# Side-chain edits in a minibinder against a Chryseobacterium DUF1508 protein

The starting design is a helical minibinder of 68 residues that rests two of its helices against the strands and adjoining loops of its target, a DUF1508 domain-containing protein from an unclassified Chryseobacterium. The structures and binding effects described here are all computed estimates that experiments would have to confirm.

Target sequence: MNNNYNIVITETPSGYYNFILKNDKSSLLFSENYTSRSGCNNGAESLKINAKKISNYTSLKNQTKYFFIVKAANGQILAQSKKYESESKLRNEIEKIILIFENNISIINE

Starting binder sequence: MSRFTVDFIFNLILDDLLAAYKELGSVEEAVREVVLDFYKKVGGLGKYSGEEVVEDHLERFKEWLEEQ

Folding the sequences together gives this model.
């Protein structure tokens, strides 16, 4: 069970779009902004495909926090993760997220 | 590169930029060091030149500093 995670596309107050992998309690992955809903949806569809492969994940550290990015096949950065306190927590979350995507999650337009 | 992509990456590297700026005393040197290293770690610059990427991120960091 994927704990009810979905890729949620929302419109920002400024009229741009982004997607977030989230459930009722947590947001795990965040996209850049897009000028159109269709562009944002294409990015979300690309995330569904690319987030299934661990090779598309790059783990990083920013001074004190751990995070990762997920890339498309063409090298574009599709999403960044939330921040984690340790490398082991980061590794465990990547494994969890791959399982979420393996279970066919939905893209929801809000 | 688009402003959205610059902002997206800026969120990831701001703490590194501040640390480098404190150490180096130069906004441009901090941006060049941190940004080029970031793109090397994530697999390269794609279609962008290093100078283009540095310039776009330099503009963004200068704006952030002025807002403080």
């Amino acid at each position: 069970m994927n704990n009810n995670y979905n890729i949620v596309i929302t419109e920002t107050p400024s009229g741009y779009y982004n997607f977030i992998l989230k459930n009722d309690k947590s947001s795990l992955l965040f996209s850049e902004n897009y000028t159109s809903r269709s562009g944002c949806n294409n990015g979300a569809e690309s995330l569904k495909i690319n987030a299934k492969k661990i090779s598309n994940y790059t783990s990083l550290k920013n001074q004190t926090k751990y995070f990762f990015i997920v890339k498309a096949a063409n090298g574009q950065i599709l999403a960044q993760s939330k921040k984690y306190e340790s490398e082991s927590k980061l590794r465990n979350e990547i494994e969890k997220i791959i399982l979420i995507f393996e279970n066919n999650i939905s893209i929801i337009n809000e | 590169m688009s402003r959205f992509t610059v902002d997206f990456i800026f969120n990831l590297i701001l703490d590194d930029l501040l640390a480098a700026y404190k150490e180096l005393g130069s906004v441009e040197e901090a941006v060049r060091e941190v940004v080029l290293d970031f793109y090397k770690k994530v697999g390269g610059l794609g279609k962008y030149s290093g100078e283009e990427v540095v310039e776009d991120h330099l503009e963004r960091f200068k704006e952030w500093l002025e807002e403080q």

Helix 1 supplies most of the interface. At one end, binder F4 lies against target Y16, N33, Y34 and T35, while binder T5 hydrogen-bonds to target E32. In the middle, binder F8 and L12 cover a patch that includes target F67, I77, A79 and Q80. Farther along, binder D15 and D16 meet the target around N62 and Q63. Helix 2 gathers F38, K41 and V42 around target L60, with V42 also reaching target I69 and K71.

Each variant is made from, and compared with, the best design so far, called the parent sequence.

## T5N

Binder T5 hydrogen-bonds to target E32 through both its backbone and its hydroxyl. With asparagine in its place, the predicted effect is negative. N5 only grazes E32, and both bonds are gone. Asparagine can also donate a hydrogen bond, but its amide sits farther from the backbone and probably misses the geometry that suits threonine.

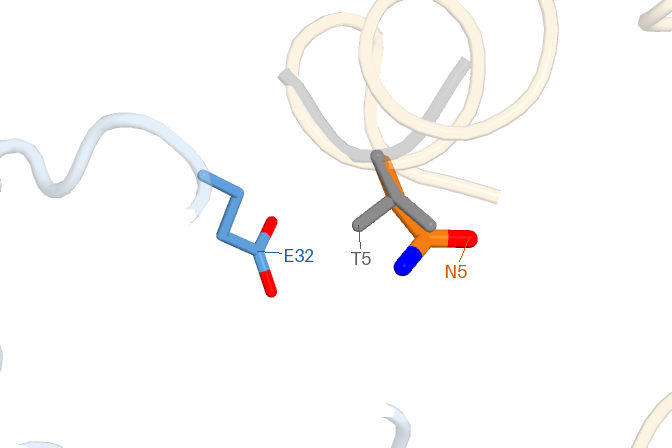
Binder edit T5N beside target E32, with the old side chain in gray, the new one in orange and the target in blue. Dashes in these pictures mark polar contacts in a single prediction; the discussion ignores those that don't recur across predictions.

## D16E

Binder D16 rests on target N62 and hydrogen-bonds to the backbone and side chain of target Q63. Lengthening it to glutamate is computed to be unfavorable. E16 keeps these interactions and adds packing against Q63, but binder D15 loses its own contact with that residue. The extra methylene may simply crowd out a neighbor.

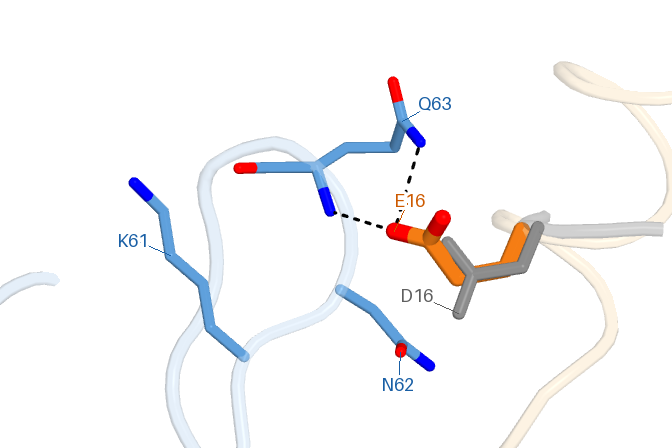
Binder edit D16E with target K61, N62 and Q63.

## L12D

This edit puts a carboxylate in place of binder L12, which lies against target F67 and Q80. The predicted effect is about neutral, and the parent sequence keeps its leucine.

D12 still touches F67, hydrogen-bonds to Q80, forms a salt bridge with target K83 and bonds through its backbone to target N62. Elsewhere, binder F8 gains target F30 while binder F4 loses target Y34. The new polar interactions plausibly just repay the cost of giving up a hydrophobic side chain and partly desolvating a charge.

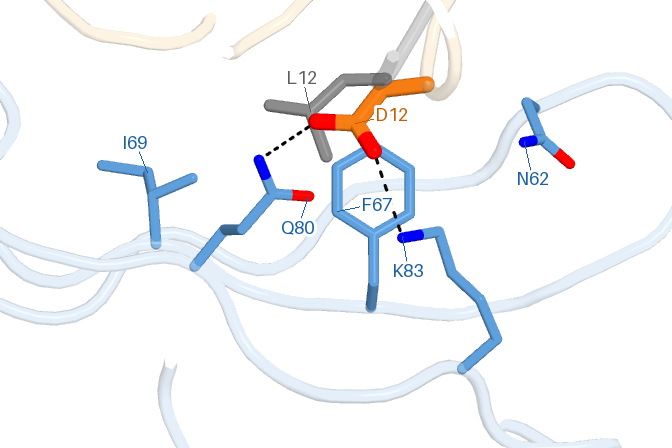
Binder edit L12D among target N62, F67, I69, Q80 and K83.

## F8T

The ring of binder F8 spans target S31, E32, I77, A79 and Q80, and its backbone hydrogen-bonds to Q80. Replacing it with threonine has a strongly negative predicted effect. All that remains is a glancing contact with E32. A small polar side chain apparently cannot fill the space through which phenylalanine ties together two segments of the target.

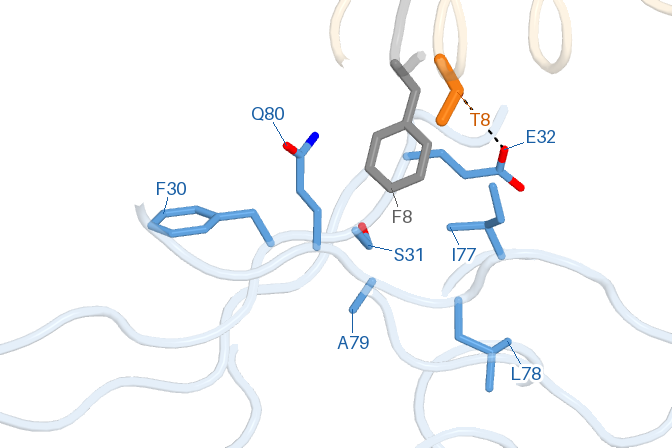
Binder edit F8T with target F30, S31, E32, I77, L78, A79 and Q80.

## I13V

Binder I13, on helix 1, has no persistent contact with the target, and valine shortens it by one carbon. The prediction is essentially unchanged, so the edit is not kept. V13 makes no lasting contact either, and it presumably preserves enough of isoleucine's branched hydrocarbon to serve the same role in the binder.

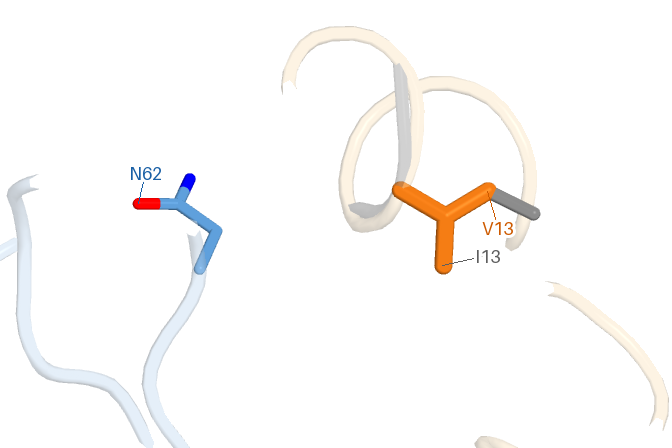
Binder edit I13V with target N62.

## L12F

Here phenylalanine takes the place of binder L12 against target F67 and Q80. The edit is computed to be strongly unfavorable. F12 touches the same two residues, so the contacts alone do not explain the loss. Given that aspartate is tolerated, the trouble may be the bulk and rigidity of the ring.

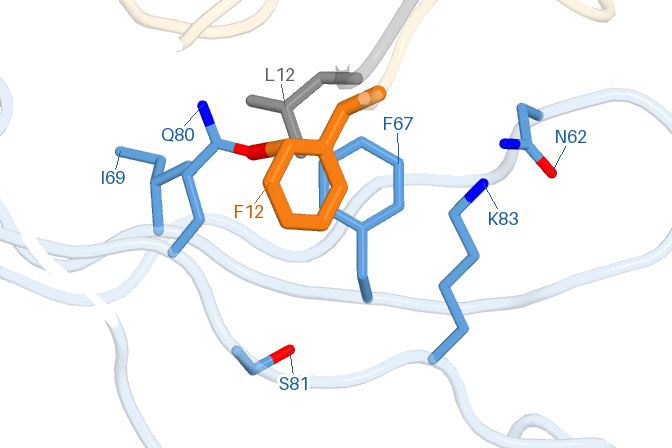
Binder edit L12F among target N62, F67, I69, Q80, S81 and K83.

## L12H

Histidine brings a smaller, more polar ring to the site where binder L12 meets target F67 and Q80. Its predicted effect is strongly negative. H12 retains both contacts, hydrogen-bonds to Q80 and makes a backbone bond to target N62. However, binder F4 loses target Y34, and binder D15 loses target Q63. With two rings now faring badly, shape seems the likelier problem, and added hydrogen bonds do not make up for it.

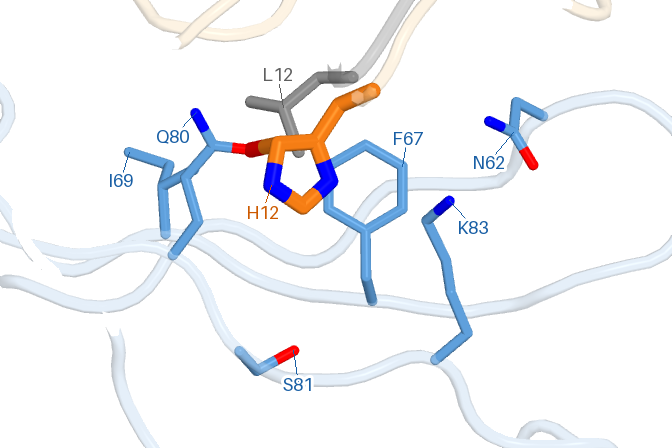
Binder edit L12H with target N62, F67, I69, Q80, S81 and K83.

## K41W

On helix 2, binder K41 leans on target L60. Exchanging it for tryptophan is computed to be highly unfavorable. W41 leaves L60 and hydrogen-bonds to the backbone of target S59. Binder V42 picks up target I77, but binder D15 comes away from target Q63, and binder D16 loses its bond to that residue's backbone. The indole may be too bulky to lie where lysine's flexible chain does, shifting how both helices sit.

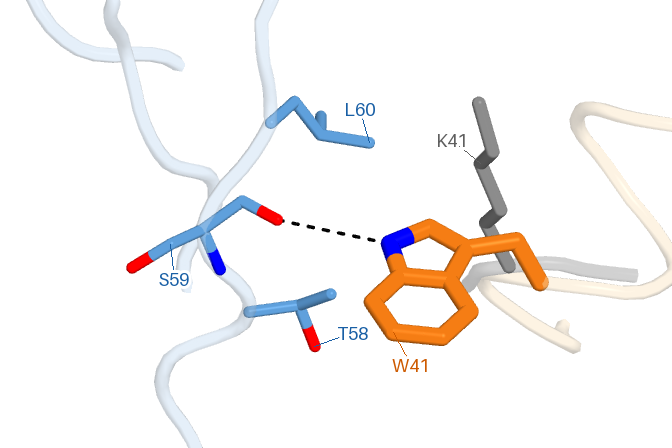
Binder edit K41W beside target T58, S59 and L60.

## I13T

This variant introduces a hydroxyl at binder I13, which has no regular partner on the target. The predicted effect is negative. T13 has no such partner either, although binder V42 gains target I77 and binder F4 loses target Y34. Valine is tolerated and has nearly the same shape as threonine, which points to polarity, perhaps disturbing the binder's own packing.

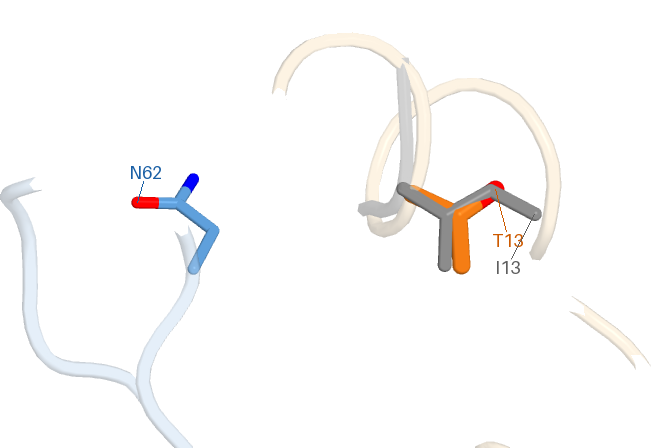
Binder edit I13T with target N62.

## D16N

Asparagine removes the charge from binder D16, next to target N62 and Q63, without changing its length. The edit is computed to be favorable, and D16N becomes part of the parent sequence.

N16 keeps the earlier contacts, adds a hydrogen bond to the backbone of target K61, and bonds to N62 through both side chain and backbone. In the loop after helix 2, binder G44 gains a backbone bond to target K71, and binder L45 settles against target I77. An amide can donate hydrogen bonds as well as accept them, which probably suits this stretch of target backbone better than either aspartate or glutamate does.

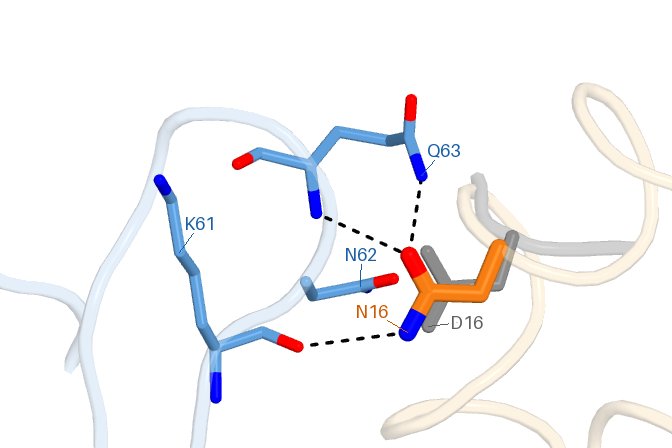
Binder edit D16N with target K61, N62 and Q63.

## I9V

In the D16N parent sequence, binder I9 on helix 1 only brushes target I77. Trimming it to valine has a large negative predicted effect. V9 has no lasting target contact, and the newly gained contacts of binder G44 and L45 disappear, although binder A19 now reaches target Q63. The missing carbon may help support the packing that holds the binder's loop against the target.

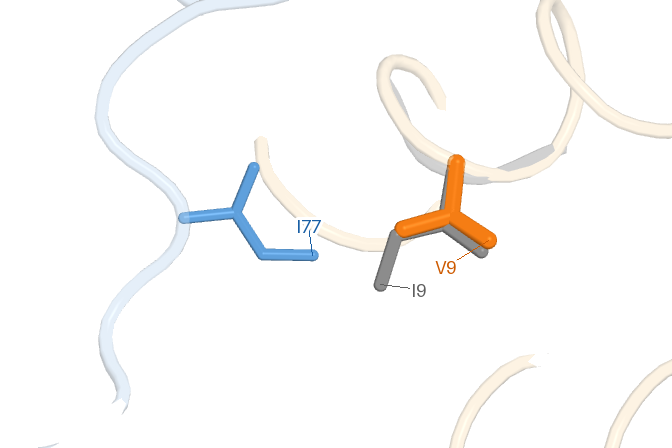
Binder edit I9V beside target I77.

## G44Y

Binder G44, whose backbone hydrogen-bonds to target K71, is changed to tyrosine. The computed result is strongly unfavorable.

Y44 lies against target Q76 and I77, bonding to the side chain of the first and the backbone of the second. Binder V42 also gains I77, and binder K47 bonds to the backbone of target N74. In exchange, position 44 gives up K71, binder F38 leaves I77, and binder N16 loses its side-chain bonds to target K61 and N62. Glycine likely permits a loop shape that tyrosine cannot keep, so the new contacts come at the expense of better ones.

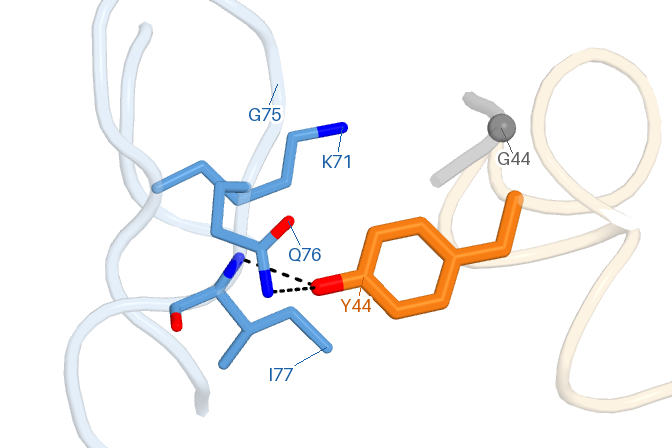
Binder edit G44Y with target K71, G75, Q76 and I77.

## G50P

Binder G50 lies in helix 3, away from the target, and here becomes proline. The predicted effect is neutral, and glycine stays. P50 makes no target contact either. Proline often disrupts helices, so the backbone at this spot presumably already has a conformation it can accept.

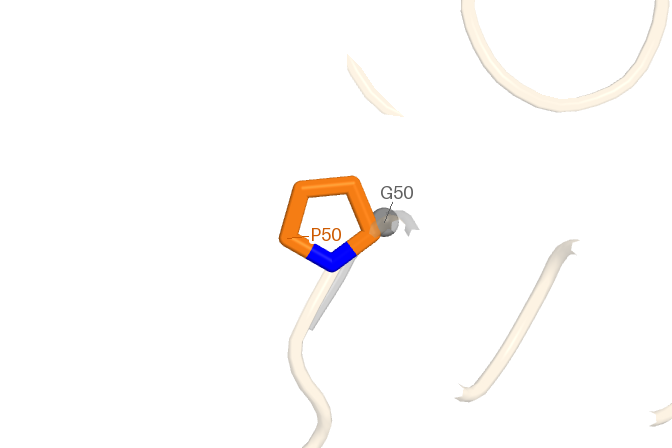
Binder edit G50P, with no target residue near enough to be drawn.

## N11S

Serine shortens binder N11, a helix 1 residue in marginal contact with target N62. Predicted binding stays about level, and the edit is not carried forward. S11 does form a hydrogen bond to target Q80, but such a bond may be worth little more than the bonds to water that it replaces.

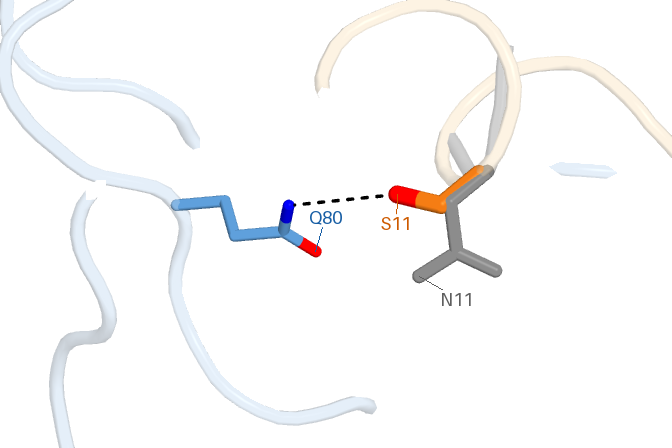
Binder edit N11S beside target Q80.

## L14Y

Binder L14 also just skims target N62. Tyrosine at this position is computed to be unfavorable. Y14 finds no stable target contact. Binder N16 and A19 gain packing against target Q63, but the backbones of binder L12 and N16 lose their bonds to N62, and N16 loses its bond to target K61. The larger ring may nudge helix 1 out of line with this network.

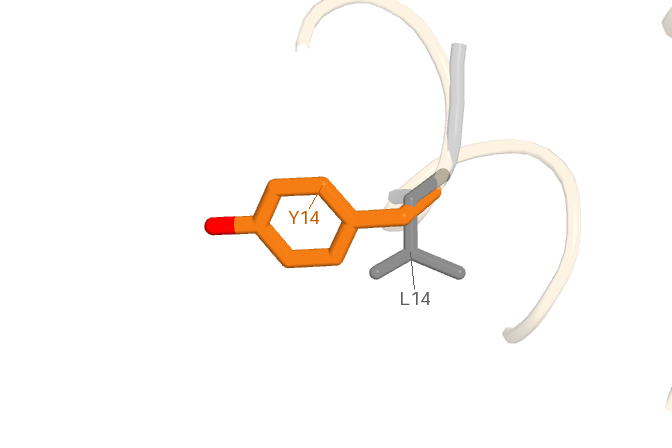
Binder edit L14Y, with no target residue close enough to appear.

## L45F

In the binder's loop, L45 rests on target I77. When phenylalanine replaces it, the predicted effect is strongly negative. F45 does not hold a contact with the target, and the neighboring binder G44 loses its bond to target K71. The ring probably cannot fit where leucine does and displaces the loop.

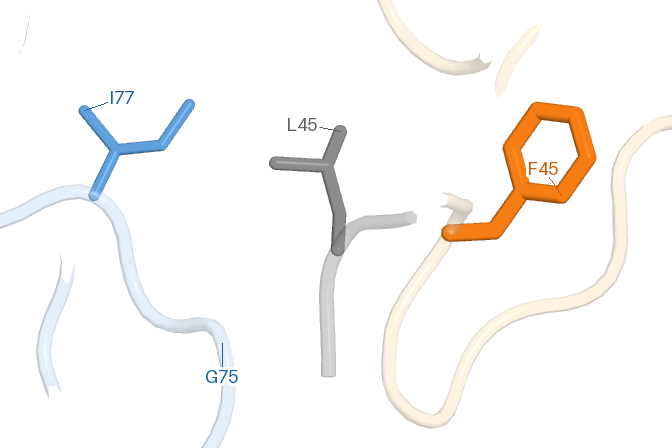
Binder edit L45F with target G75 and I77.

## L12M

In the current parent sequence, binder L12 touches target F67 and Q80 and bonds through its backbone to target N62. Changing it to methionine has a positive predicted effect, and the edit is kept.

M12 preserves those interactions and extends to target I69 and I77. Binder F8 gains target F30, binder D15 adds a backbone bond to N62, and binder A19 meets target Q63, while binder N16 loses its side-chain bond to N62. A slender, flexible chain seems able to reach hydrophobic surface that leucine and aspartate miss, without the awkward bulk of phenylalanine or histidine.

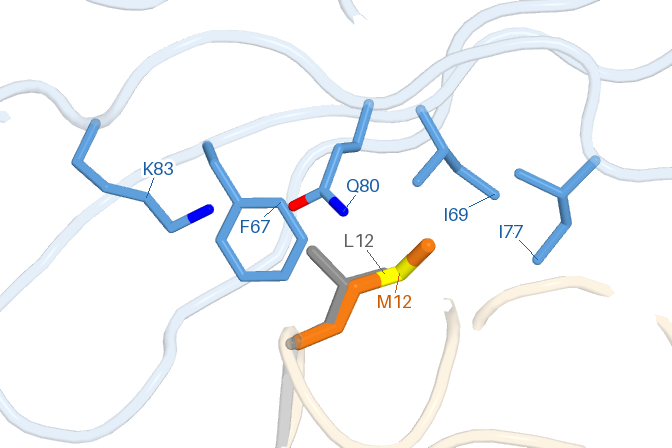
Binder edit L12M among target F67, I69, I77, Q80 and K83.

## L12M+D16N

The best design overall is L12M+D16N. Relative to the start, the pair is computed to be strongly favorable, and the interface is predicted with confidence.

Final binder sequence: MSRFTVDFIFNMILDNLLAAYKELGSVEEAVREVVLDFYKKVGGLGKYSGEEVVEDHLERFKEWLEEQ

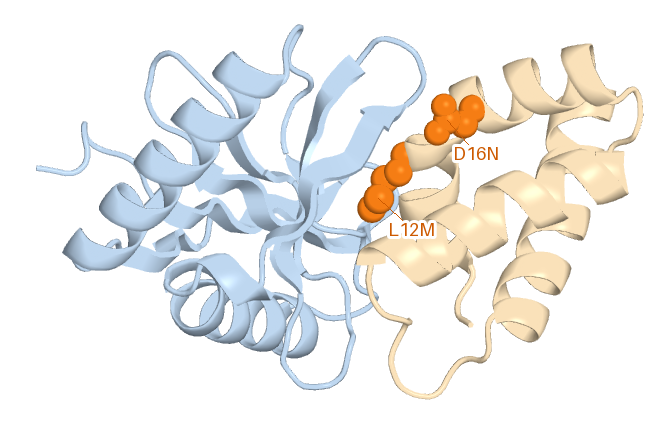
The whole final complex, with the target in pale blue, the binder in pale orange and the side chains changed by L12M+D16N as orange spheres.

## What this target wants from a binder

The predictions favor a hydrophobic center on helix 1, with phenylalanine at binder position 8 bridging target F30 to E32 and the region of I77 to Q80. Beside it, they favor flexible methionine at position 12, reaching target F67, I69 and I77. Short polar side chains flank this center, with threonine at binder position 5 for target E32 and asparagine at position 16 for target K61 to Q63.

Along the second contact strip, the preferred binder residues are lysine at 41 against target L60, glycine at 44 for the backbone bond to target K71, and leucine at 45 against target I77. Binder F4, F38 and V42 add further packing, though no variant tests them. Despite having little or no direct contact, binder position 9 is best left as isoleucine and position 13 as a nonpolar residue.

The predictions argue against rings at binder positions 12, 14, 41, 44 and 45, a small polar residue at 8, asparagine at 5 and an acid at 16. Extra contacts alone are a poor guide, and the favored edits are changes of similar size that extend the interface while leaving most of it in place.